# Reading a nanobody interface through its mutations

The starting design is a 120-residue nanobody set against a largely helical surface of its target, the putative host cell surface-exposed lipoprotein Ltp-like HTH region domain-containing protein from Actinomycetes. All structures and binding changes here are computed predictions, not laboratory measurements.

Target sequence: MADPSVQLTGVVTSIEEHSEPNVHALSGPMVPLEPALTASQRNAVRTAKGYLDYTAFSRQGLIQQLAYEGFSTADATFAVDSITVDWNAQAAKAAKAYLDYSGFSRSGLIGQLEYEGYTPAQAAYGATAAGL

Starting design: EVQLLESGGGEVQPGGSLRLSCAASGFLFSVFQMSWYRQAPGKQREWVSVIGLLGKTKYAESVKGRFTISRDNAKNTLYLQMSSLRAEDTAVYYCAKSRSGLGGGDPDYWGQGTLVTVKP

Residues are numbered sequentially along each chain, not by an antibody scheme. All three binding loops reach the target: CDR1 lies along target Y54, T55 and Y101, CDR2 meets target Y51, Y54, Y68 and E69, and CDR3 covers target F57, G61, Y115 and E116.

Each mutant is made from, and compared with, the reference: the best design so far, initially the starting design.

## 1. G101R and L102F

Problem: What happens when CDR3 takes two larger side chains, through G101R and L102F?

Solution: The pair is predicted to strengthen binding greatly, and this mutant becomes the reference. Binder R101 keeps glycine's backbone hydrogen bond to target E116, adds a salt bridge to it and rests against target Y98. Binder F102 covers target F57 and G61 as leucine does, but trades a backbone bond to E116 for packing. Binder R99 also gains hydrogen bonds to target Q112. Charge pairing and fuller packing plausibly help, though this comparison cannot separate the mutations.

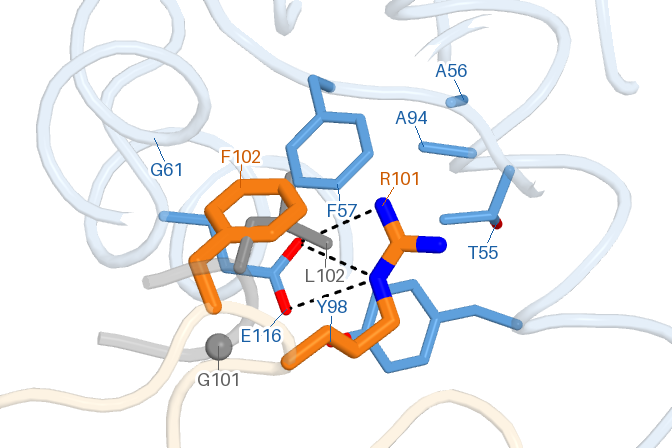
G101R and L102F, with old side chains gray, new ones orange and target residues, including F57, Y98 and E116, blue. These views use one predicted model apiece and draw its polar contacts as dashes; a bond that most other predictions lack is treated as absent in the text.

## 2. I51L and K58I

Problem: How does the design fare with I51L and K58I in CDR2?

Solution: It scores far below the reference and is set aside. Binder I58 still touches target Y68 but cannot make lysine's hydrogen bond to its backbone, and position 51 loses its faint contact with that tyrosine. Binder Q33's packing and K56's backbone bond to Y68 also disappear. A looser hold on Y68 is the likely cause, and either mutation could be responsible.

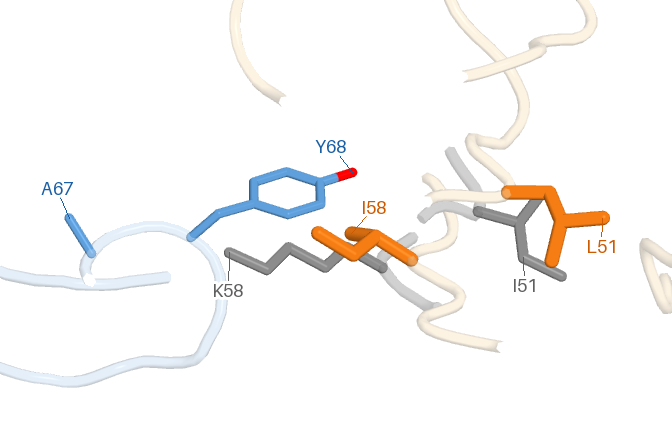
I51L and K58I beside target A67 and Y68.

## 3. L53T

Problem: What does L53T, a smaller and more polar side chain in CDR2, do?

Solution: By the model, the mutant is much less likely to bind, so leucine stays. Binder L53 rests against target Y54, whereas threonine only grazes Y51 and Y54. Binder V31 shifts from target T55 to Y54, and binder Q33 leaves target Y68. This aromatic patch seems to need more nonpolar surface than threonine offers.

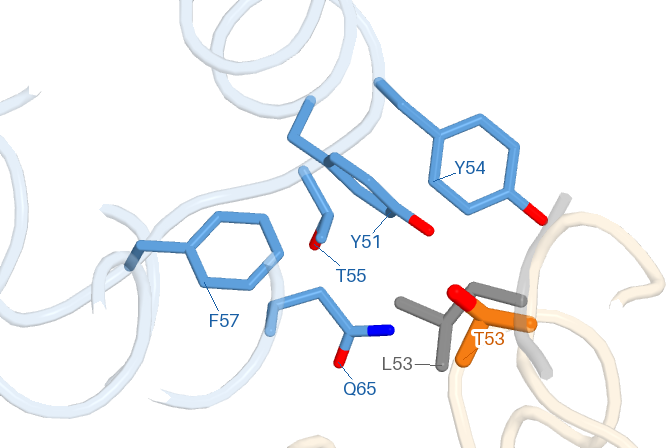
L53T among target Y51, Y54 and F57.

## 4. L28K

Problem: L28K puts a positive charge in CDR1. How does the mutant compare?

Solution: It scores above the reference and replaces it. Both side chains lie against target Y101, and elsewhere binder R101 gains a hydrogen bond to target Y118. Lysine may suit the site because its hydrocarbon stem can cover the ring while its charged tip stays in water.

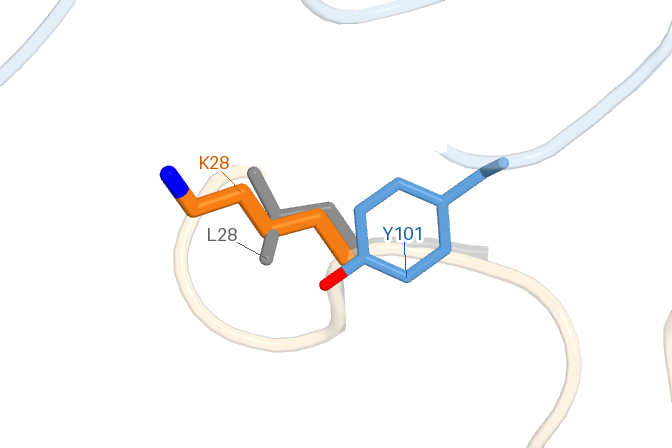
L28K next to target Y101.

## 5. S98P

Problem: What follows from placing a proline in CDR3 with S98P?

Solution: Binding is predicted to strengthen, and the mutation is carried forward into the reference. Neither serine nor proline makes a lasting target contact. However, binder Q33 gains a hydrogen bond to target Q65, while binder F102 gains packing with Q65 and a backbone bond to target Q64. Proline restricts the backbone, so it may hold the loop in a shape that fits.

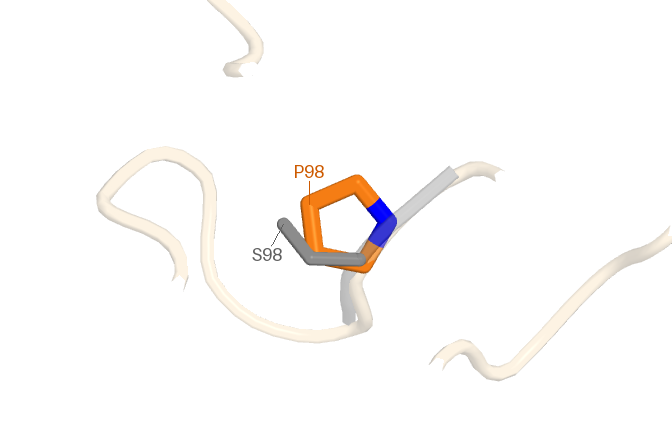
S98P, with no target residue near enough to be drawn.

## 6. S30M

Problem: Does the longer, nonpolar side chain of S30M in CDR1 change the prediction?

Solution: The mutant scores about level with the reference, which stays. Binder M30 keeps serine's backbone hydrogen bond to target Y54 and adds packing against that residue. The extra contact brings no evident benefit.

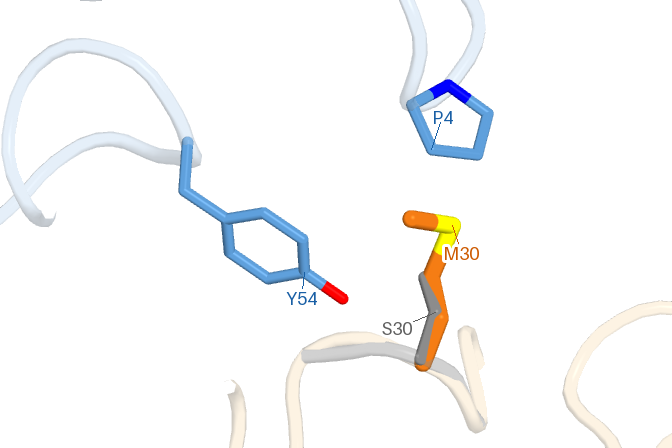
S30M near target P4 and Y54.

## 7. G103M

Problem: G103M gives a CDR3 glycine a side chain. What is the effect?

Solution: The mutation is predicted to weaken binding and is dropped. Methionine touches target G61, Q64 and E116, but the backbone hydrogen bonds from binder positions 102 and 103 to target Q64 are lost. Glycine's small size and flexibility probably allow a close backbone approach that the new packing cannot replace.

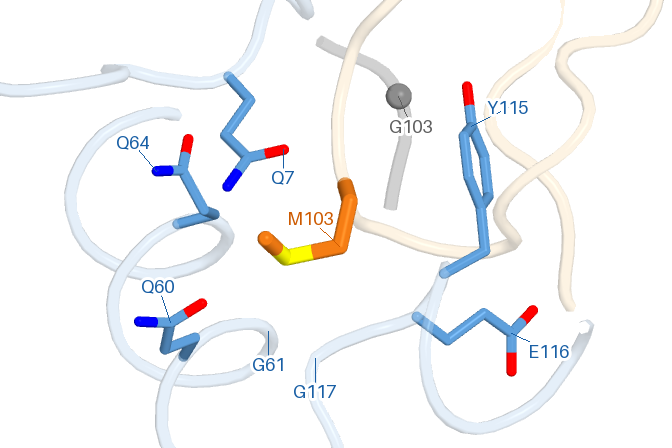
G103M near target G61, Q64 and E116, with the old binder laid onto the new pose.

## 8. R101Y

Problem: How does exchanging a charge for an aromatic ring, R101Y in CDR3, turn out?

Solution: The mutant scores far below the reference, so arginine remains. The binder's new tyrosine keeps the packing with target Y98 and E116 and the backbone bond to E116. It lacks the salt bridge and the hydrogen bonds to target Y118 and the A56 backbone. Binder F102 and G103 also lose their bonds to target Q64. This single mutation suggests that arginine's charge and hydrogen bonding matter beyond its bulk.

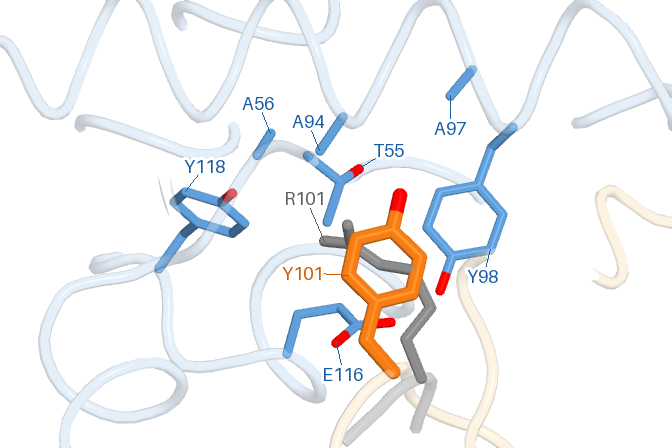
R101Y among target A56, Y98, E116 and Y118.

## 9. V50W and F102H

Problem: What results from combining V50W in CDR2 with F102H in CDR3?

Solution: The model finds this mutant less likely to bind, and neither mutation is kept. Binder W50 touches target Y68 as valine does, but binder Q33's packing and the G52 and K56 backbone bonds to Y68 vanish. Binder H102 stays on target F57 and G61 and hydrogen bonds to Q64, while leaving Q65. Tryptophan may crowd the Y68 site, although the more polar histidine could also carry a cost.

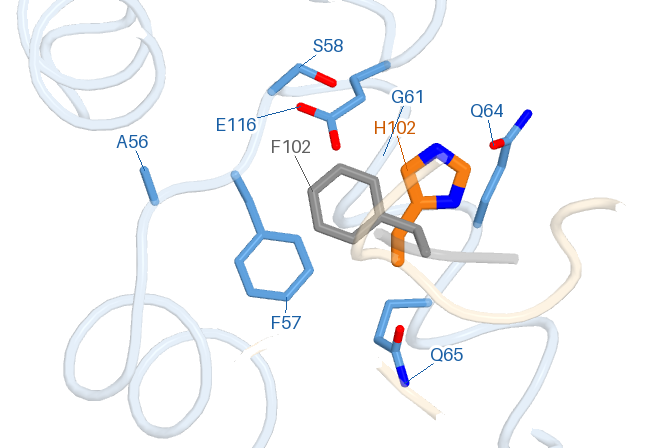
F102H near target F57, G61, Q64 and Q65.

## 10. K28R

Problem: K28R swaps one basic CDR1 residue for another. Where does it rank?

Solution: Predicted binding is essentially unchanged, and the reference keeps lysine. Arginine lies against target Y101 just as lysine does, consistent with a site that accepts either long, positively charged side chain.

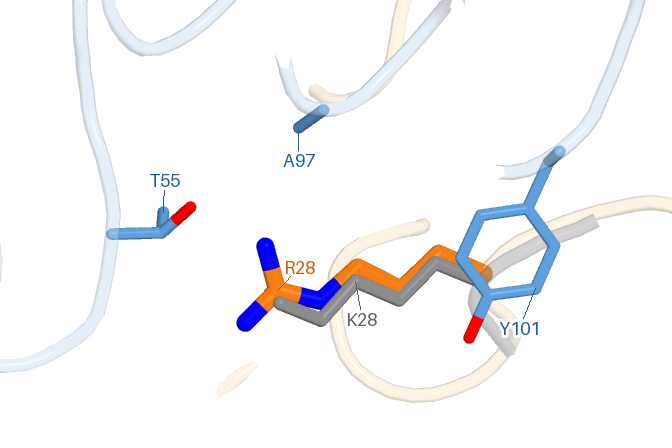
K28R beside target T55, A97 and Y101.

## 11. F32W and F102M

Problem: What happens when two phenylalanines change, through F32W in CDR1 and F102M in CDR3?

Solution: The pair scores below the reference and is discarded. Binder W32 settles against target Y98, which F32 only brushes. Binder M102 preserves the packing with target F57, G61 and Q65 but loses the backbone bond to Q64. Hydrogen bonds from binder Q33, R101 and G103 to target Q65, Y118 and Q64, respectively, also go, though R101 gains one to target T55. The polar losses may outweigh the gains, but neither mutation can be blamed alone.

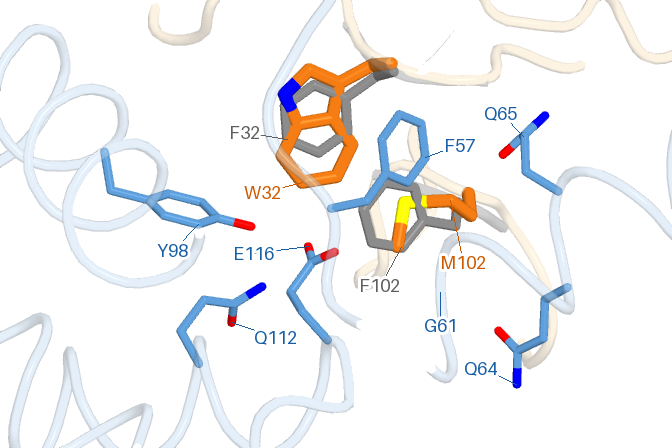
F32W and F102M with target F57, Q64, Q65 and Y98.

## 12. L53I

Problem: L53I moves the branch point of a CDR2 side chain. How does the model respond?

Solution: It rates the mutant about as likely to bind as the reference, which is retained. Isoleucine keeps leucine's contact with target Y54 and also reaches Y51, while binder Q33 loses its hydrogen bond to target Q65. Since isoleucine branches like threonine, the L53T result probably reflects size or polarity more than branching.

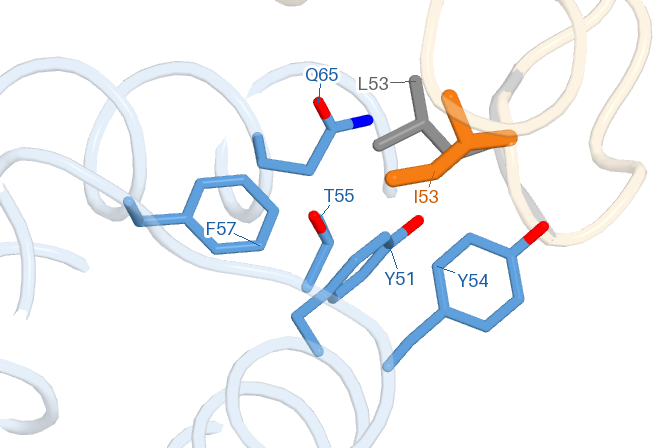
L53I among target Y51, Y54 and Q65.

## 13. F27A

Problem: What is the effect of removing a CDR1 ring with F27A?

Solution: Predicted binding weakens, so phenylalanine stays. Both residues only skim target Y101, and binder L53 and F102 even gain contacts, so the contacts do not explain the result. The ring may instead support the shape of CDR1.

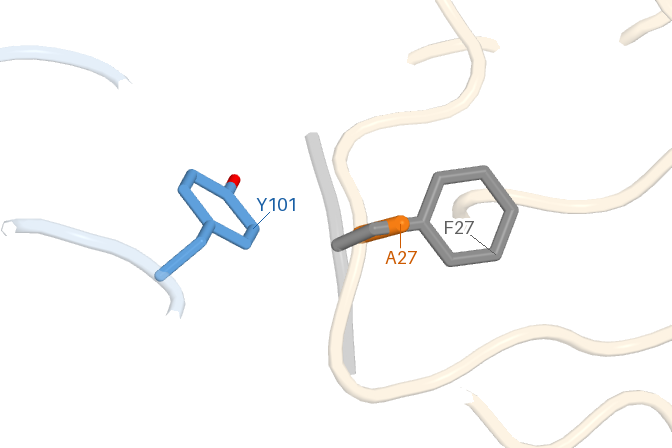
F27A near target Y101.

## 14. L53W

Problem: How does a large aromatic side chain, L53W, fare in CDR2?

Solution: The mutant scores below the reference and is not kept. Tryptophan extends leucine's contact with target Y54 to Y51, T55 and F57. Meanwhile, binder V50 leaves target Y68, and binder F102 loses its backbone bond to target Q64 and its packing with Q65. The bulky ring appears to gain local contact at the expense of the wider fit.

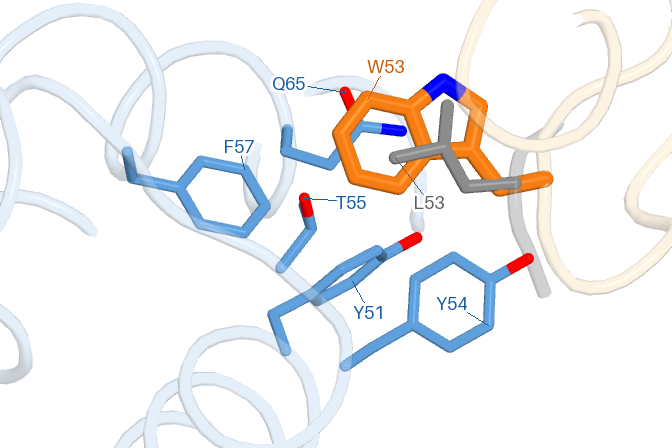
L53W among target Y51, Y54, T55 and F57.

## 15. F32Y

Problem: F32Y adds a hydroxyl to a CDR1 ring. What follows?

Solution: The mutant scores roughly the same, and the reference stands. Either ring makes only glancing contact with target Y98, and the hydroxyl finds no hydrogen bond partner on the target.

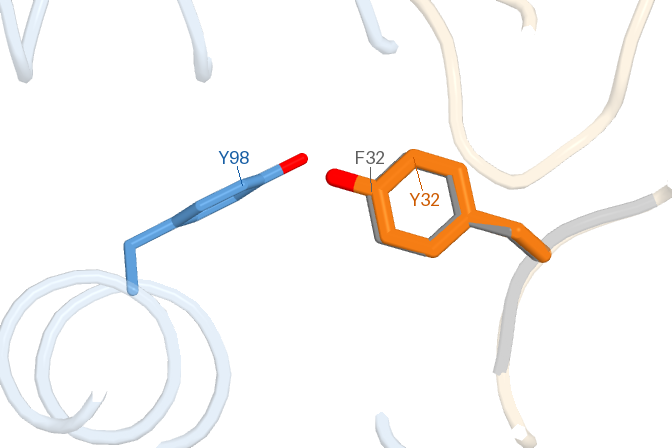
F32Y beside target Y98.

## 16. R99L

Problem: What does making a CDR3 residue nonpolar with R99L do?

Solution: It makes the design less likely to bind, by the model, and arginine is retained. Leucine preserves the packing with target Y115 and the backbone bond to target Q112, but cannot form arginine's side-chain hydrogen bond to Q112. That loss, perhaps along with the missing charge, is the likely explanation.

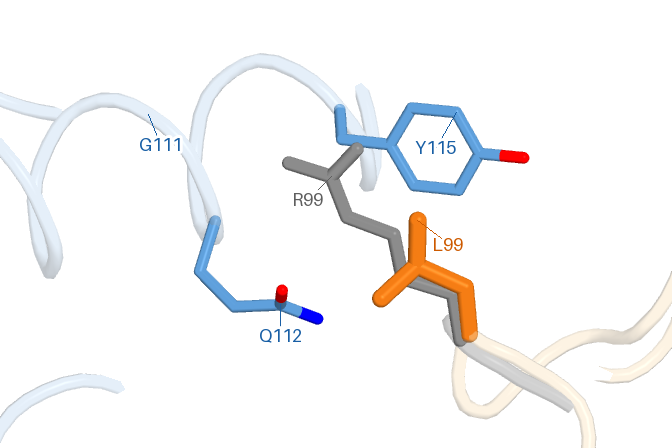
R99L near target G111, Q112 and Y115.

## 17. S30D

Problem: How does a negative charge in CDR1, from S30D, affect the design?

Solution: Predicted binding holds about steady, and the reference keeps serine. Aspartate makes the same backbone hydrogen bond to target Y54. As with methionine, the side chain seems to matter little where the backbone supplies the bond.

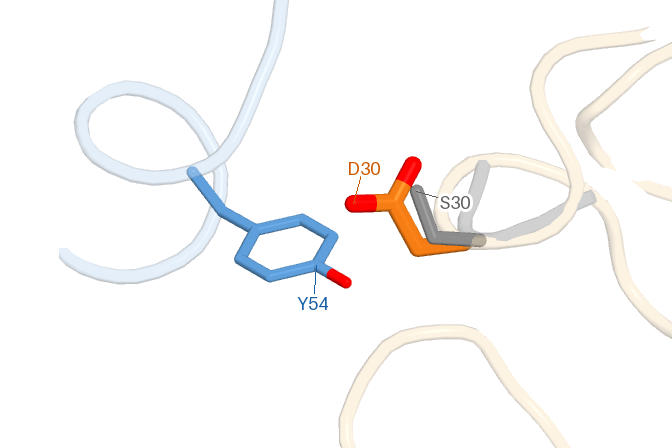
S30D next to target Y54.

## The resulting design and what the target wants

The best design is mutant 5, which carries L28K, S98P, G101R and L102F. It scores far above the starting design, and its interface is predicted with confidence.

Final design: EVQLLESGGGEVQPGGSLRLSCAASGFKFSVFQMSWYRQAPGKQREWVSVIGLLGKTKYAESVKGRFTISRDNAKNTLYLQMSSLRAEDTAVYYCAKPRSRFGGGDPDYWGQGTLVTVKP

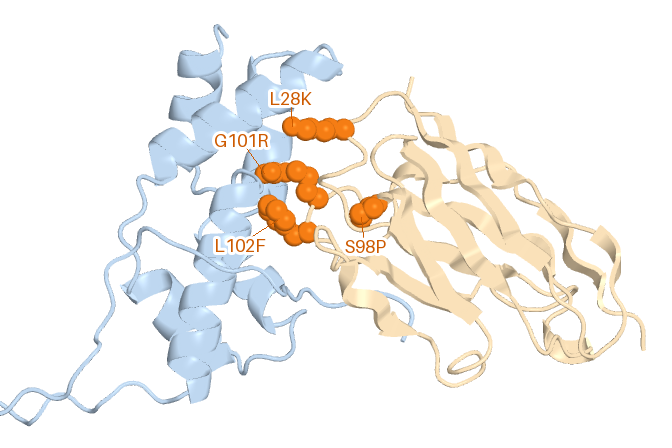
The whole final complex, with the target pale blue, the binder pale orange and the side chains changed by L28K, S98P, G101R and L102F as orange spheres.

In CDR3, the predictions favor arginine at binder position 101, pairing with target E116 and bonding to A56 and Y118, and arginine at 99, engaging target Q112 and Y115. They also favor proline at 98 and glycine at 103, apparently for a loop shape that brings the backbone to target Q64. Binder F102 fits against target F57, G61 and Q65, though no mutant tests it alone.

In CDR2, they favor a medium nonpolar side chain, leucine or isoleucine, at position 53 against target Y54. They also favor an intact hold on target Y68 by binder V50, G52, K56 and K58, helped by Q33. In CDR1, they favor lysine or arginine at 28 beside target Y101, and phenylalanine over alanine at 27. Position 30 tolerates varied side chains, and 32 accepts phenylalanine or tyrosine.

By the model, the changes to avoid are uncharged replacements for the CDR3 arginines, a small polar or very bulky residue at binder position 53, and added packing that costs hydrogen bonds to target Q64 or Y68.